Mutating a nanobody against N-acylglucosamine-6-phosphate 2-epimerase

The target is N-acylglucosamine-6-phosphate 2-epimerase from an unclassified Ferrovum, possibly one domain of it: MLVSTFMVGIHHLNDAKLARQHGAQLIEAIHPTDSQSCMSLSELRLITKEFEDVCPVGAFCGEIPLESARWIEAIETLSAAAVDIIMLPIRPPGNLVSVLADTSHLTDLYPTCAVINPDHLPTELSMETLIAAIGGCHWMGICIELDHTLNEAELRALQGWIELIHESDLMAGLSVKQRDEELNTLEADFIRLPLAQLIS

The starting nanobody, numbered sequentially like the target, is: EVQLVESGGGLVQPGGSLRLSCVGSGRMKSVWAMGWYRQAPGQEPEFLARILSIGIIKYADSVKGRFTISRDLAKSTVYLQMDYLKPEDTAVYYCNAAGYFSEEEAWGQGTQVTVSS

Structure prediction before any mutation:
């Protein structure tokens, strides 16, 4: 049985400490109440300083509409806090080409993982096309959100998308709302989950 | 998946300098941190310096001010500049890489540094 690598969503420094105690390999800082904002700079700095020698600290950028300039403000906040990974939601159809072009200037100093959801793609955009577009940029990975328990056909499709992500030389993540041991049979690099699902 | 190769070790007189290199290959996008350790015979490995992918550097107190870690991202190479070397610095020096999503660390083969008259 493969041991899953967990990226665990947390809202406060004490949550991050608890996640580490329960085996989280990577911490993701998420604004505690506002899904459209990243965590505050002051709280982020507390977390990144605490875990600087311990593990990577990621942070969710916020559910910012692709047309909004607030991406720059969020990236500046995460960078000022010395966050190791930016978790950036990509919600097509918006200005996908423009957003990807703007983010293609991110250096290794701003490692970025795209968070995408196959259930929310426009009809004209396949997962394969989106994965290829992201693979043409200077990103580190793609994290696929799973809104429900998958049937066998959906699991096979998911495995195919993981393979495509790896063929693009990217890390592959799976984001779940509740723990699902069937996902351990897939070749994902990490499982993204809430703290409550790690400690239960 | 990540491979590391050190070079630059050798024999040097006390007070001298050496520059070690570590070339990485493979899935380098997965690398969170690269650093240097050393091990003298019969001793535990000693941390020396680390550089995170985002550029933050840490040194062990024992080498702060004498050793400098740096990198060339285009060459996937990390360096350790060692100045004012002392006989106590004699050891095998290892390059190390830690991944974002793996607890398994990559290690190079090691390069010998000998500080002697």
């Amino acid at each position: 049985m493969l041991v899953s690598t967990f990226m665990v969503g947390i809202h406060h420094l004490n949550d991050a400490k608890l996640a580490r105690q329960h085996g989280a390999q990577l911490i993701e800082a998420i604004h505690p109440t506002d899904s459209q904002s990243c965590m505050s700079l002051s709280e982020l700095r507390l977390i990144t300083k605490e875990f600087e020698d311990v593990c990577p600290v990621g942070a969710f950028c916020g559910e910012i509409p692709l047309e909004s300039a607030r991406w720059i403000e969020a990236i500046e906040t995460l960078s000022a806090a010395a966050v190791d990974i930016i978790m950036l939601p990509i919600r097509p159809p918006g200005n996908l080409v423009s957003v990807l072009a703007d983010t293609s200037h991110l250096t290794d100093l701003y490692p970025t993982c795209a968070v995408i959801n196959p259930d929310h793609l426009p009809t004209e955009l396949s997962m394969e096309t989106l994965i290829a577009a992201i693979g043409g940029c200077h990103w580190m990975g793609i994290c696929i959100e799973l809104d429900h328990t998958l049937n066998e056909a959906e699991l096979r499709a998911l495995q195919g998308w993981i393979e495509l992500i790896h063929e693009s030389d990217l890390m592959a993540g799976l984001s779940v709302k509740q723990r699902d041991e069937e996902l351990n049979t897939l070749e994902a690099d990490f499982i993204r989950l809430p703290l409550a699902q790690l400690i239960s | 998946e990540v491979q590391l190769v050190e070079s630059g070790g050798g024999l040097v007189q006390p007070g001298g300098s050496l520059r070690l290199s570590c070339v990485g290959s493979g899935r380098m996008k997965s690398v969170w941190a690269m650093g240097w350790y050393r091990q003298a015979p019969g001793q535990e490995p000693e941390f020396l310096a680390r550089i995170l992918s985002i550029g933050i550097i840490k040194y062990a107190d024992s080498v702060k001010g004498r050793f400098t870690i740096s990198r060339d991202l285009a060459k996937s190479t990390v360096y350790l500049q060692m100045d004012y070397l002392k006989p106590e610095d004699t050891a095998v020096y290892y390059c190390n890489a830690a991944g974002y999503f793996s607890e398994e660390e990559a290690w190079g083969q090691g390069t010998q540094v000998t500080v002697s008259s």

Every structure and binding effect described here is computed, and none has been measured.

1. Is predicted binding worse or better with S to G at position 30? Much worse. In the baseline, the best design so far, the binder's S30 in CDR1 rests against target M171. With glycine there, the mutant has no reliable placement on the target. Removing the side chain may both take away that contact and make the loop too flexible.

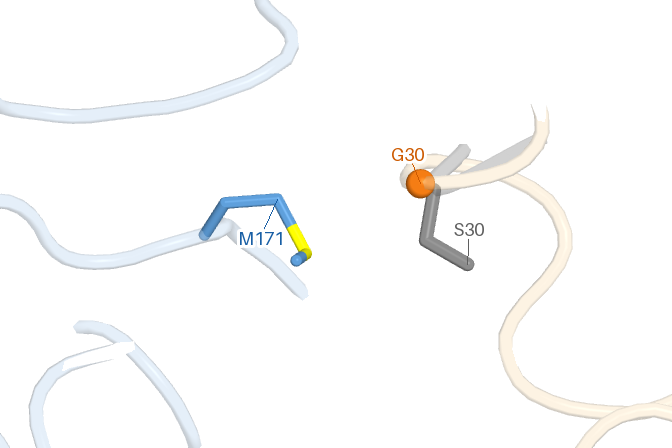
S to G at position 30, overlaid on the baseline pose near target M171, with the old side chain gray, the new one orange and target residues blue. Dashes in these pictures mark polar contacts in a single prediction; a bond that most other predictions lack is treated as absent in the text.

2. Does the mutant with F to W at position 101 retain less predicted affinity than the baseline? Yes, far less. The binder's F101 in CDR3 lies against target L26, I85, M140, M171, D189 and F190, and its backbone hydrogen-bonds to T5. Tryptophan keeps all of this except the D189 contact, but binder K29 loses its hydrogen bond to the backbone of target W139. The larger ring may fit this mostly hydrophobic site only by disturbing its neighbors.

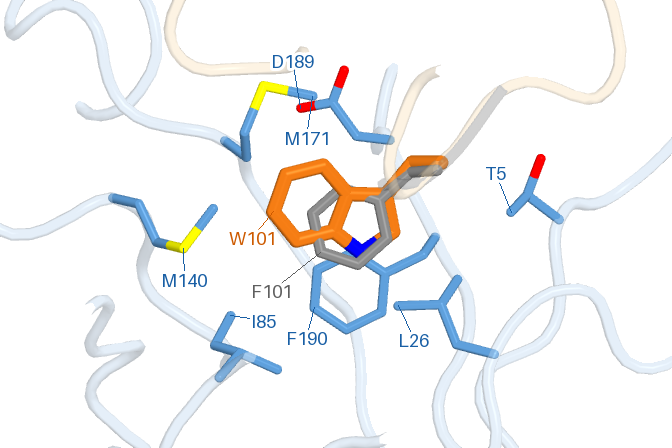
F to W at position 101, with target T5, L26, I85, M140, M171, D189 and F190.

3. Would R to V at position 27 hurt how this binder sticks to the target? Yes, it is predicted to hurt badly. The binder's R27 in CDR1 leans on target M171 and forms a salt bridge with D189. The mutant cannot be placed with confidence, plausibly because valine has neither the reach nor the positive charge to pair with that aspartate.

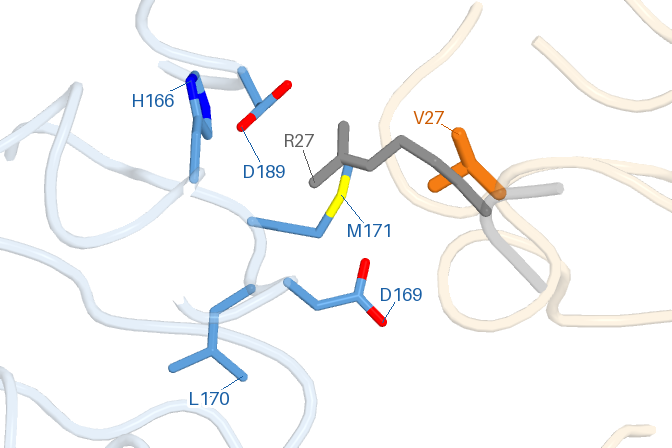
R to V at position 27, with target H166, D169, L170, M171 and D189.

4. What consequence does S to Y at position 53 have for binding? Predicted binding becomes stronger. The binder's S53 in CDR2 only grazes target P111, whereas tyrosine packs against it, and aromatic rings often pair well with proline. Binder R50 also gains a salt bridge to target E52, while binder Y100 loses contact with target D84. This mutant becomes the baseline.

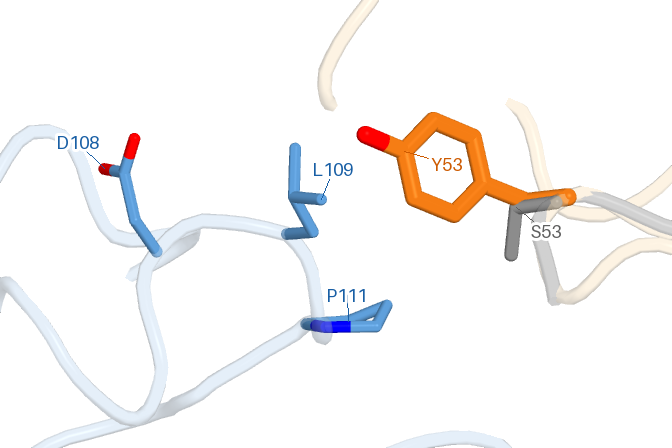
S to Y at position 53, with target D108, L109 and P111.

5. Is predicted binding worse or better with R to I at position 50, F to Y at position 101 and E to Q at position 103? Far worse. In the baseline, binder R50 pairs with target E52 and D53, binder F101 occupies the hydrophobic site, and binder E103 touches target Q25. The mutant has no dependable pose. Losing the positive charge or adding a hydroxyl among nonpolar residues could each be costly, but this mutant cannot separate the causes.

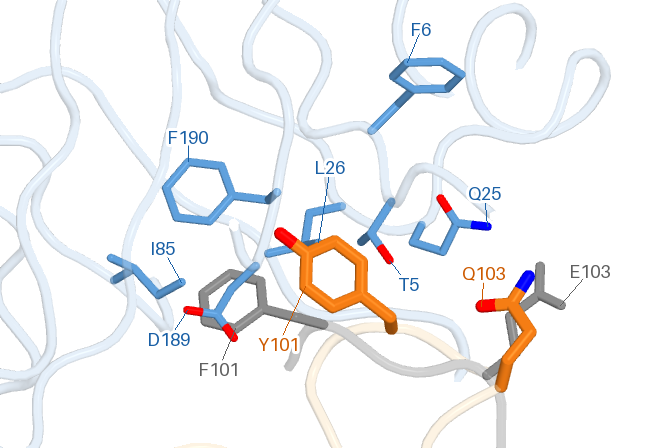
F to Y at position 101 and E to Q at position 103, overlaid on the baseline pose with target T5, F6, Q25, L26, I85, D189 and F190.

6. Does the mutant with R to L at position 27, S to D at position 30 and Y to N at position 100 retain less predicted affinity? Yes, much less, and its placement is uncertain. Leucine cannot replace the binder's salt bridge to target D189, and aspartate puts a charge where serine met target M171. Asparagine offers less nonpolar surface than binder Y100, which covers target P56, I85 and M140 from CDR3. Any of these could contribute.

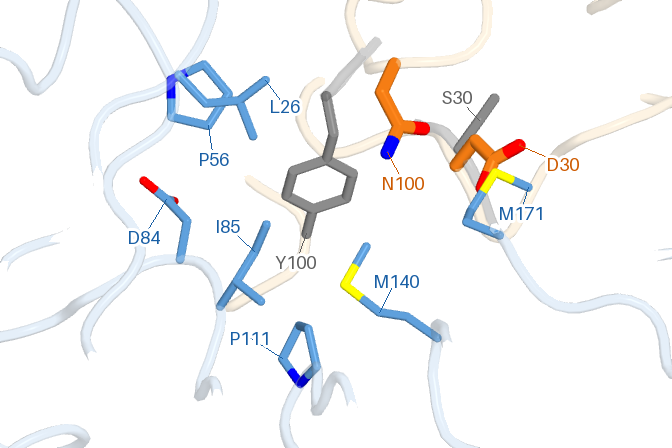
Y to N at position 100 and S to D at position 30, overlaid on the baseline pose with target L26, P56, D84, I85, P111, M140 and M171.

7. Would Y to I at position 100 hurt how the binder sticks? Yes, the predicted loss is large. Isoleucine still touches target P56, I85 and M140, so its own contacts do not explain the drop. Elsewhere, binder K29 loses its hydrogen bonds to the backbones of target W139 and D169, along with its packing against D169. The tyrosine ring may help seat the binder so that CDR1 can reach the target.

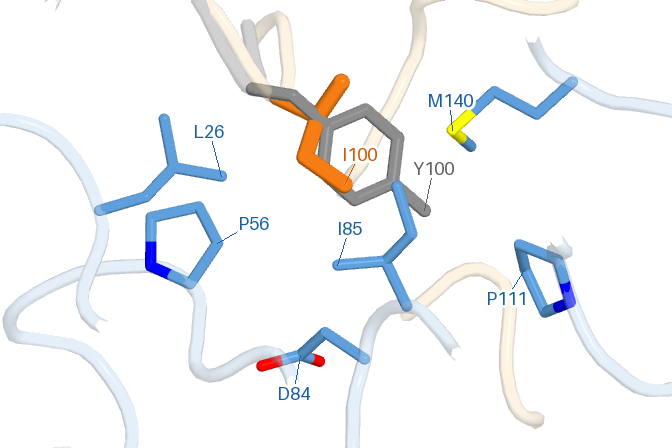
Y to I at position 100, with target L26, P56, D84, I85, P111 and M140.

8. What consequence do R to E at position 27, I to V at position 54 and F to G at position 101 have? Predicted binding becomes much weaker, with no convincing pose. Glutamate puts like charge where the binder paired with target D189. Valine shortens a CDR2 side chain that lay against target A82, D84 and P111, and glycine removes the ring from the hydrophobic site. Their separate effects are unknown.

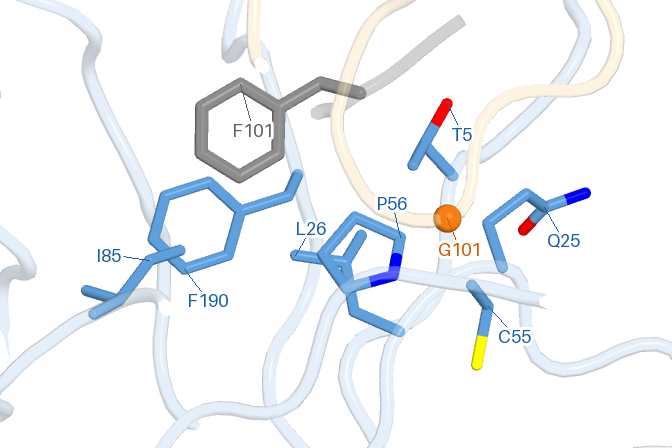
F to G at position 101, overlaid on the baseline pose with target T5, Q25, L26, C55, P56, I85 and F190.

9. Is predicted binding worse or better with Y to G at position 100? Much worse, and the model settles on no clear arrangement. Glycine has no side chain to cover target P56, I85 and M140. Since isoleucine also fares poorly, the position appears to need the breadth or shape of the ring as well as nonpolar character.

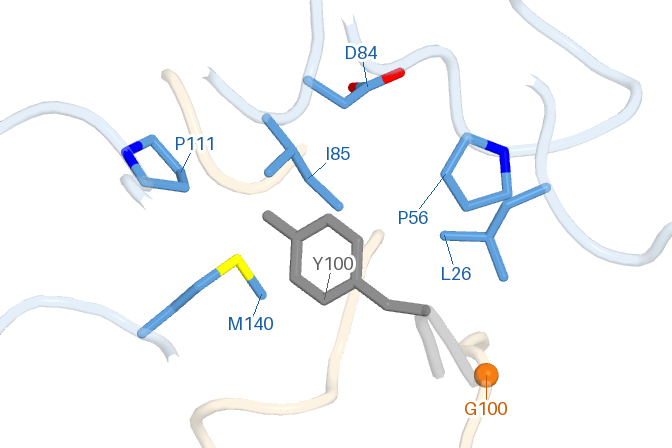
Y to G at position 100, overlaid on the baseline pose with target L26, P56, D84, I85, P111 and M140.

10. Does the mutant with R to W at position 50 retain less predicted affinity? Yes, far less. The binder's R50 in CDR2 forms salt bridges with E52 and D53 on a target loop, and the mutant has no trustworthy pose. Tryptophan is large but uncharged, like the isoleucine tried earlier, which suggests that this acidic patch needs a positive partner.

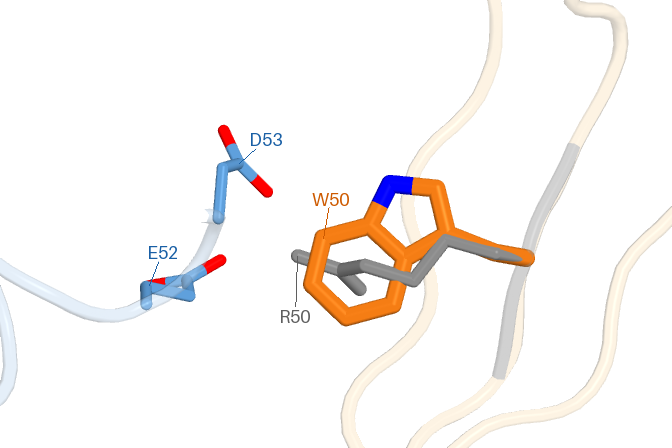
R to W at position 50, overlaid on the baseline pose with target E52 and D53.

11. Would I to F at position 56 hurt how the binder sticks? Yes, it is expected to hurt greatly. The binder's I56 in CDR2 only brushes target E52 and A82, yet the mutant cannot be positioned reliably. Such light contacts do not explain the result, though the ring might crowd the interface or reshape the loop.

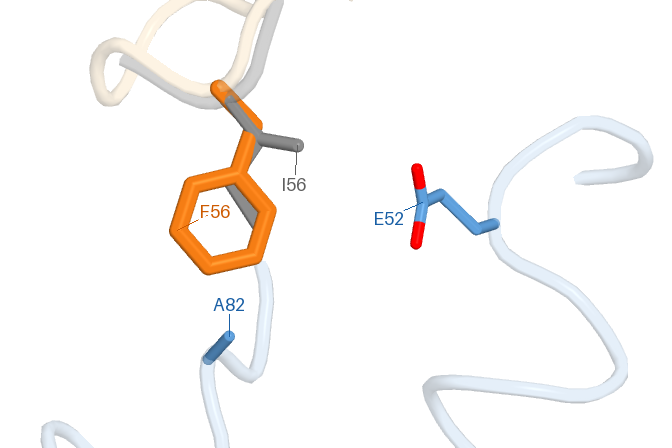
I to F at position 56, overlaid on the baseline pose with target E52 and A82.

12. What consequence does R to Y at position 27 have? Predicted binding becomes much weaker, and the pose is uncertain. Tyrosine could in principle lie against target M171, but it cannot form a salt bridge with D189. Valine, leucine and glutamate cannot either, so the missing positive charge is the simplest shared explanation.

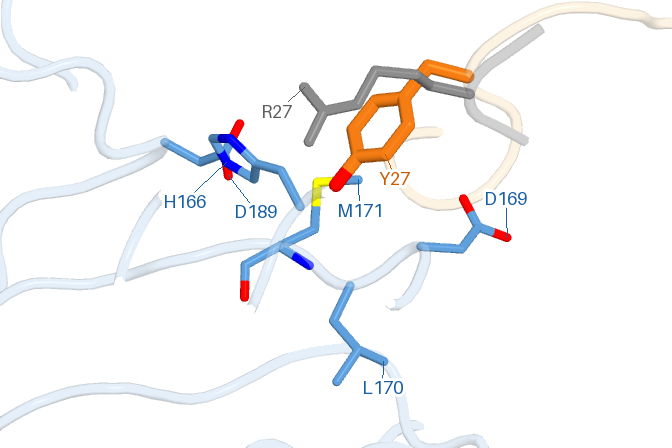
R to Y at position 27, overlaid on the baseline pose with target H166, D169, L170, M171 and D189.

13. Is predicted binding worse or better with F to V at position 101? Far worse, with no secure placement. Valine is hydrophobic, but probably too short to span target L26, I85, M171 and F190, which lie on strands, as phenylalanine does. Together with the tryptophan result, this suggests a site that is selective about size.

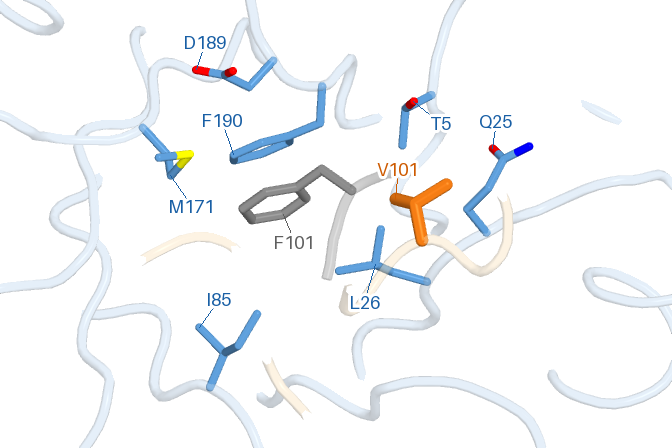
F to V at position 101, overlaid on the baseline pose with target T5, Q25, L26, I85, M171, D189 and F190.

14. Does the mutant with W to Y at position 32 retain less predicted affinity? No, it retains about the same. The binder's W32 in CDR1 covers target V54, C55, P56 and D84 and hydrogen-bonds to D84, while tyrosine keeps only the packing on P56 and D84. Binder K29 trades target D169 for M140, and binder K58 stops packing against target D53. Binder Y100, however, gains target L26 and a hydrogen bond to the D84 backbone. These shifts seem to balance, and the baseline keeps W32.

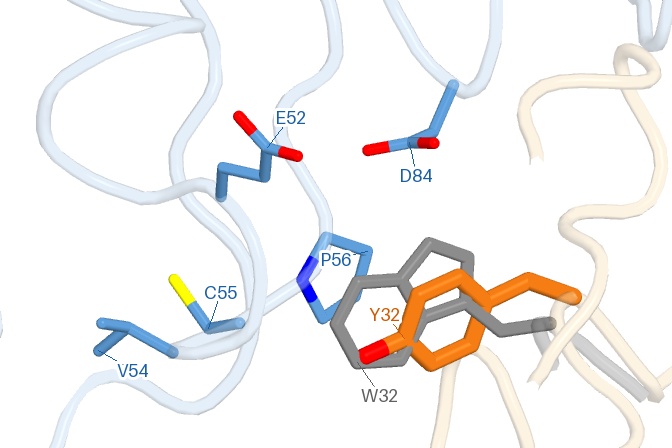
W to Y at position 32, with target E52, V54, C55, P56 and D84.

15. Would K to N at position 29 hurt how the binder sticks? Yes, it is predicted to hurt a great deal. The binder's K29 in CDR1 hydrogen-bonds to the backbones of target W139 and D169 and rests against D169. Asparagine keeps only the D169 bond, and binder R50 loses its salt bridge to target E52. Lysine's length and charge probably let it link both target loops.

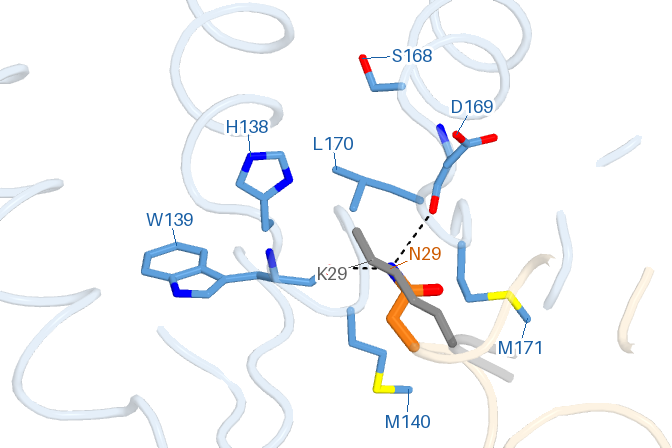
K to N at position 29, with target H138, W139, M140, S168, D169, L170 and M171.

16. What consequence does A to R at position 98 have? Predicted binding becomes stronger. The binder's A98 in CDR3 has no consistent target contact, whereas arginine reaches the backbone of target V54 and hydrogen-bonds to it. Binder Y100 gains packing and a hydrogen bond at target D84 but leaves I85, and binder F101 leaves target I85 and M140. The new polar contacts seem to outweigh the lost packing, and this mutant becomes the baseline.

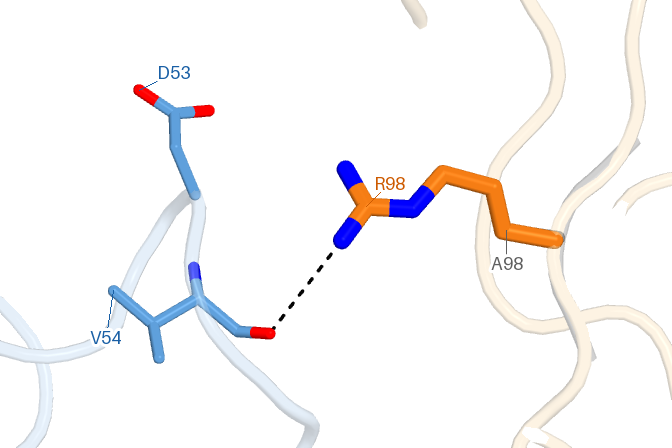
A to R at position 98, with target D53 and V54.

17. Is predicted binding worse or better with F to Y at position 101, this time alone? Much worse. In this baseline, binder F101 lies against target T5, L26, M171 and F190 and keeps its backbone bond to T5. Adding just a hydroxyl leaves no credible pose, perhaps because the site has neither room nor a polar partner for it.

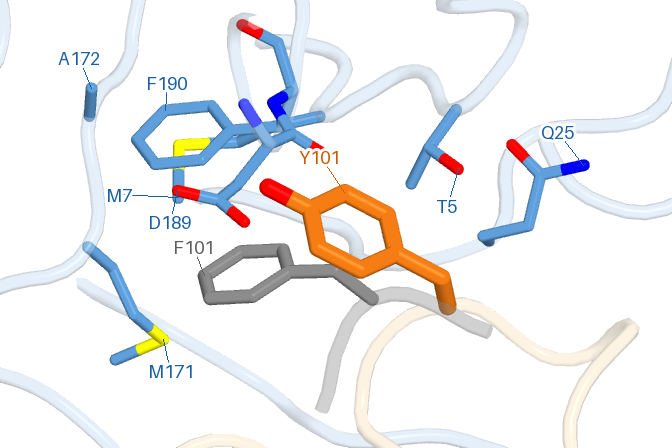
F to Y at position 101, overlaid on the baseline pose with target T5, M7, Q25, M171, A172, D189 and F190.

18. Does the mutant with L to K at position 52, G to F at position 99 and E to P at position 103 retain less predicted affinity? No, it holds more. In CDR2, binder L52 only skims target E52 and D84, whereas lysine forms a salt bridge with D84. In CDR3, binder G99 grazes target P56, while F99 hydrogen-bonds through its backbone to target Q25. Proline gives up binder E103's salt bridge to target R20 and hardly meets Q25. Binder R98 also bonds to the target D53 backbone, binder Y100 regains target I85, and the backbone of binder S102 bonds to target Q25. No single mutation can take the credit, and all three are kept.

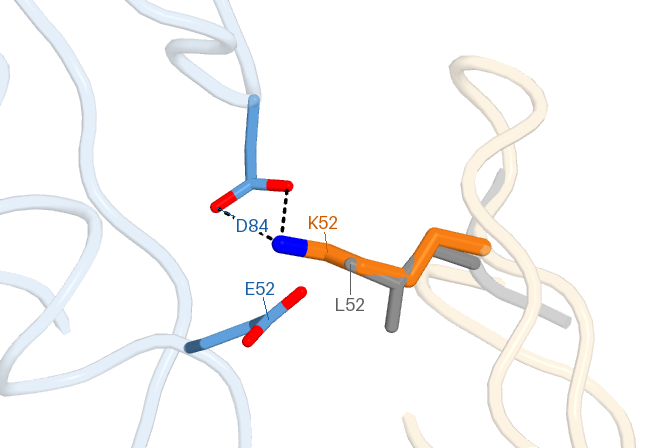
L to K at position 52, with target E52 and D84.

That mutant is the best design overall, with a confidently modelled interface and far better predicted binding than the start. It carries L to K at position 52, S to Y at position 53, A to R at position 98, G to F at position 99 and E to P at position 103.

Its sequence is: EVQLVESGGGLVQPGGSLRLSCVGSGRMKSVWAMGWYRQAPGQEPEFLARIKYIGIIKYADSVKGRFTISRDLAKSTVYLQMDYLKPEDTAVYYCNARFYFSPEEAWGQGTQVTVSS

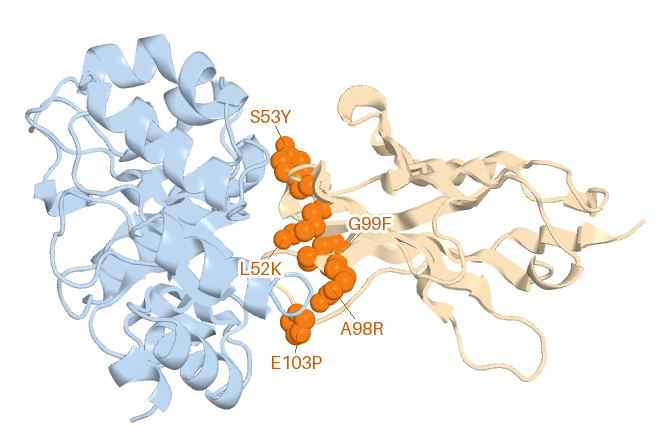
The whole final complex, with the target pale blue, the binder pale orange and the side chains that differ from the start as orange spheres.

For this target, the predictions favor aromatic rings on nonpolar surfaces, flanked by long, positively charged side chains. Binder position 101 needs phenylalanine against target L26, M171 and F190, and position 100 favors tyrosine over target P56, I85 and M140. Tyrosine at binder position 53 suits target P111, while position 32 accepts tryptophan or tyrosine beside target P56 and D84.

Around these rings, the predictions favor binder R27 facing target D189, binder R50 facing target E52 and D53, and binder K29 and R98 reaching the backbone of target loops. Binder K52 pairs with target D84, though its benefit is seen only alongside F99 and P103. The changes to avoid in the binder are removing the charge at 27, 29 or 50, using glycine at 30, placing phenylalanine at 56, dropping the ring at 100, and making 101 smaller, larger or more polar.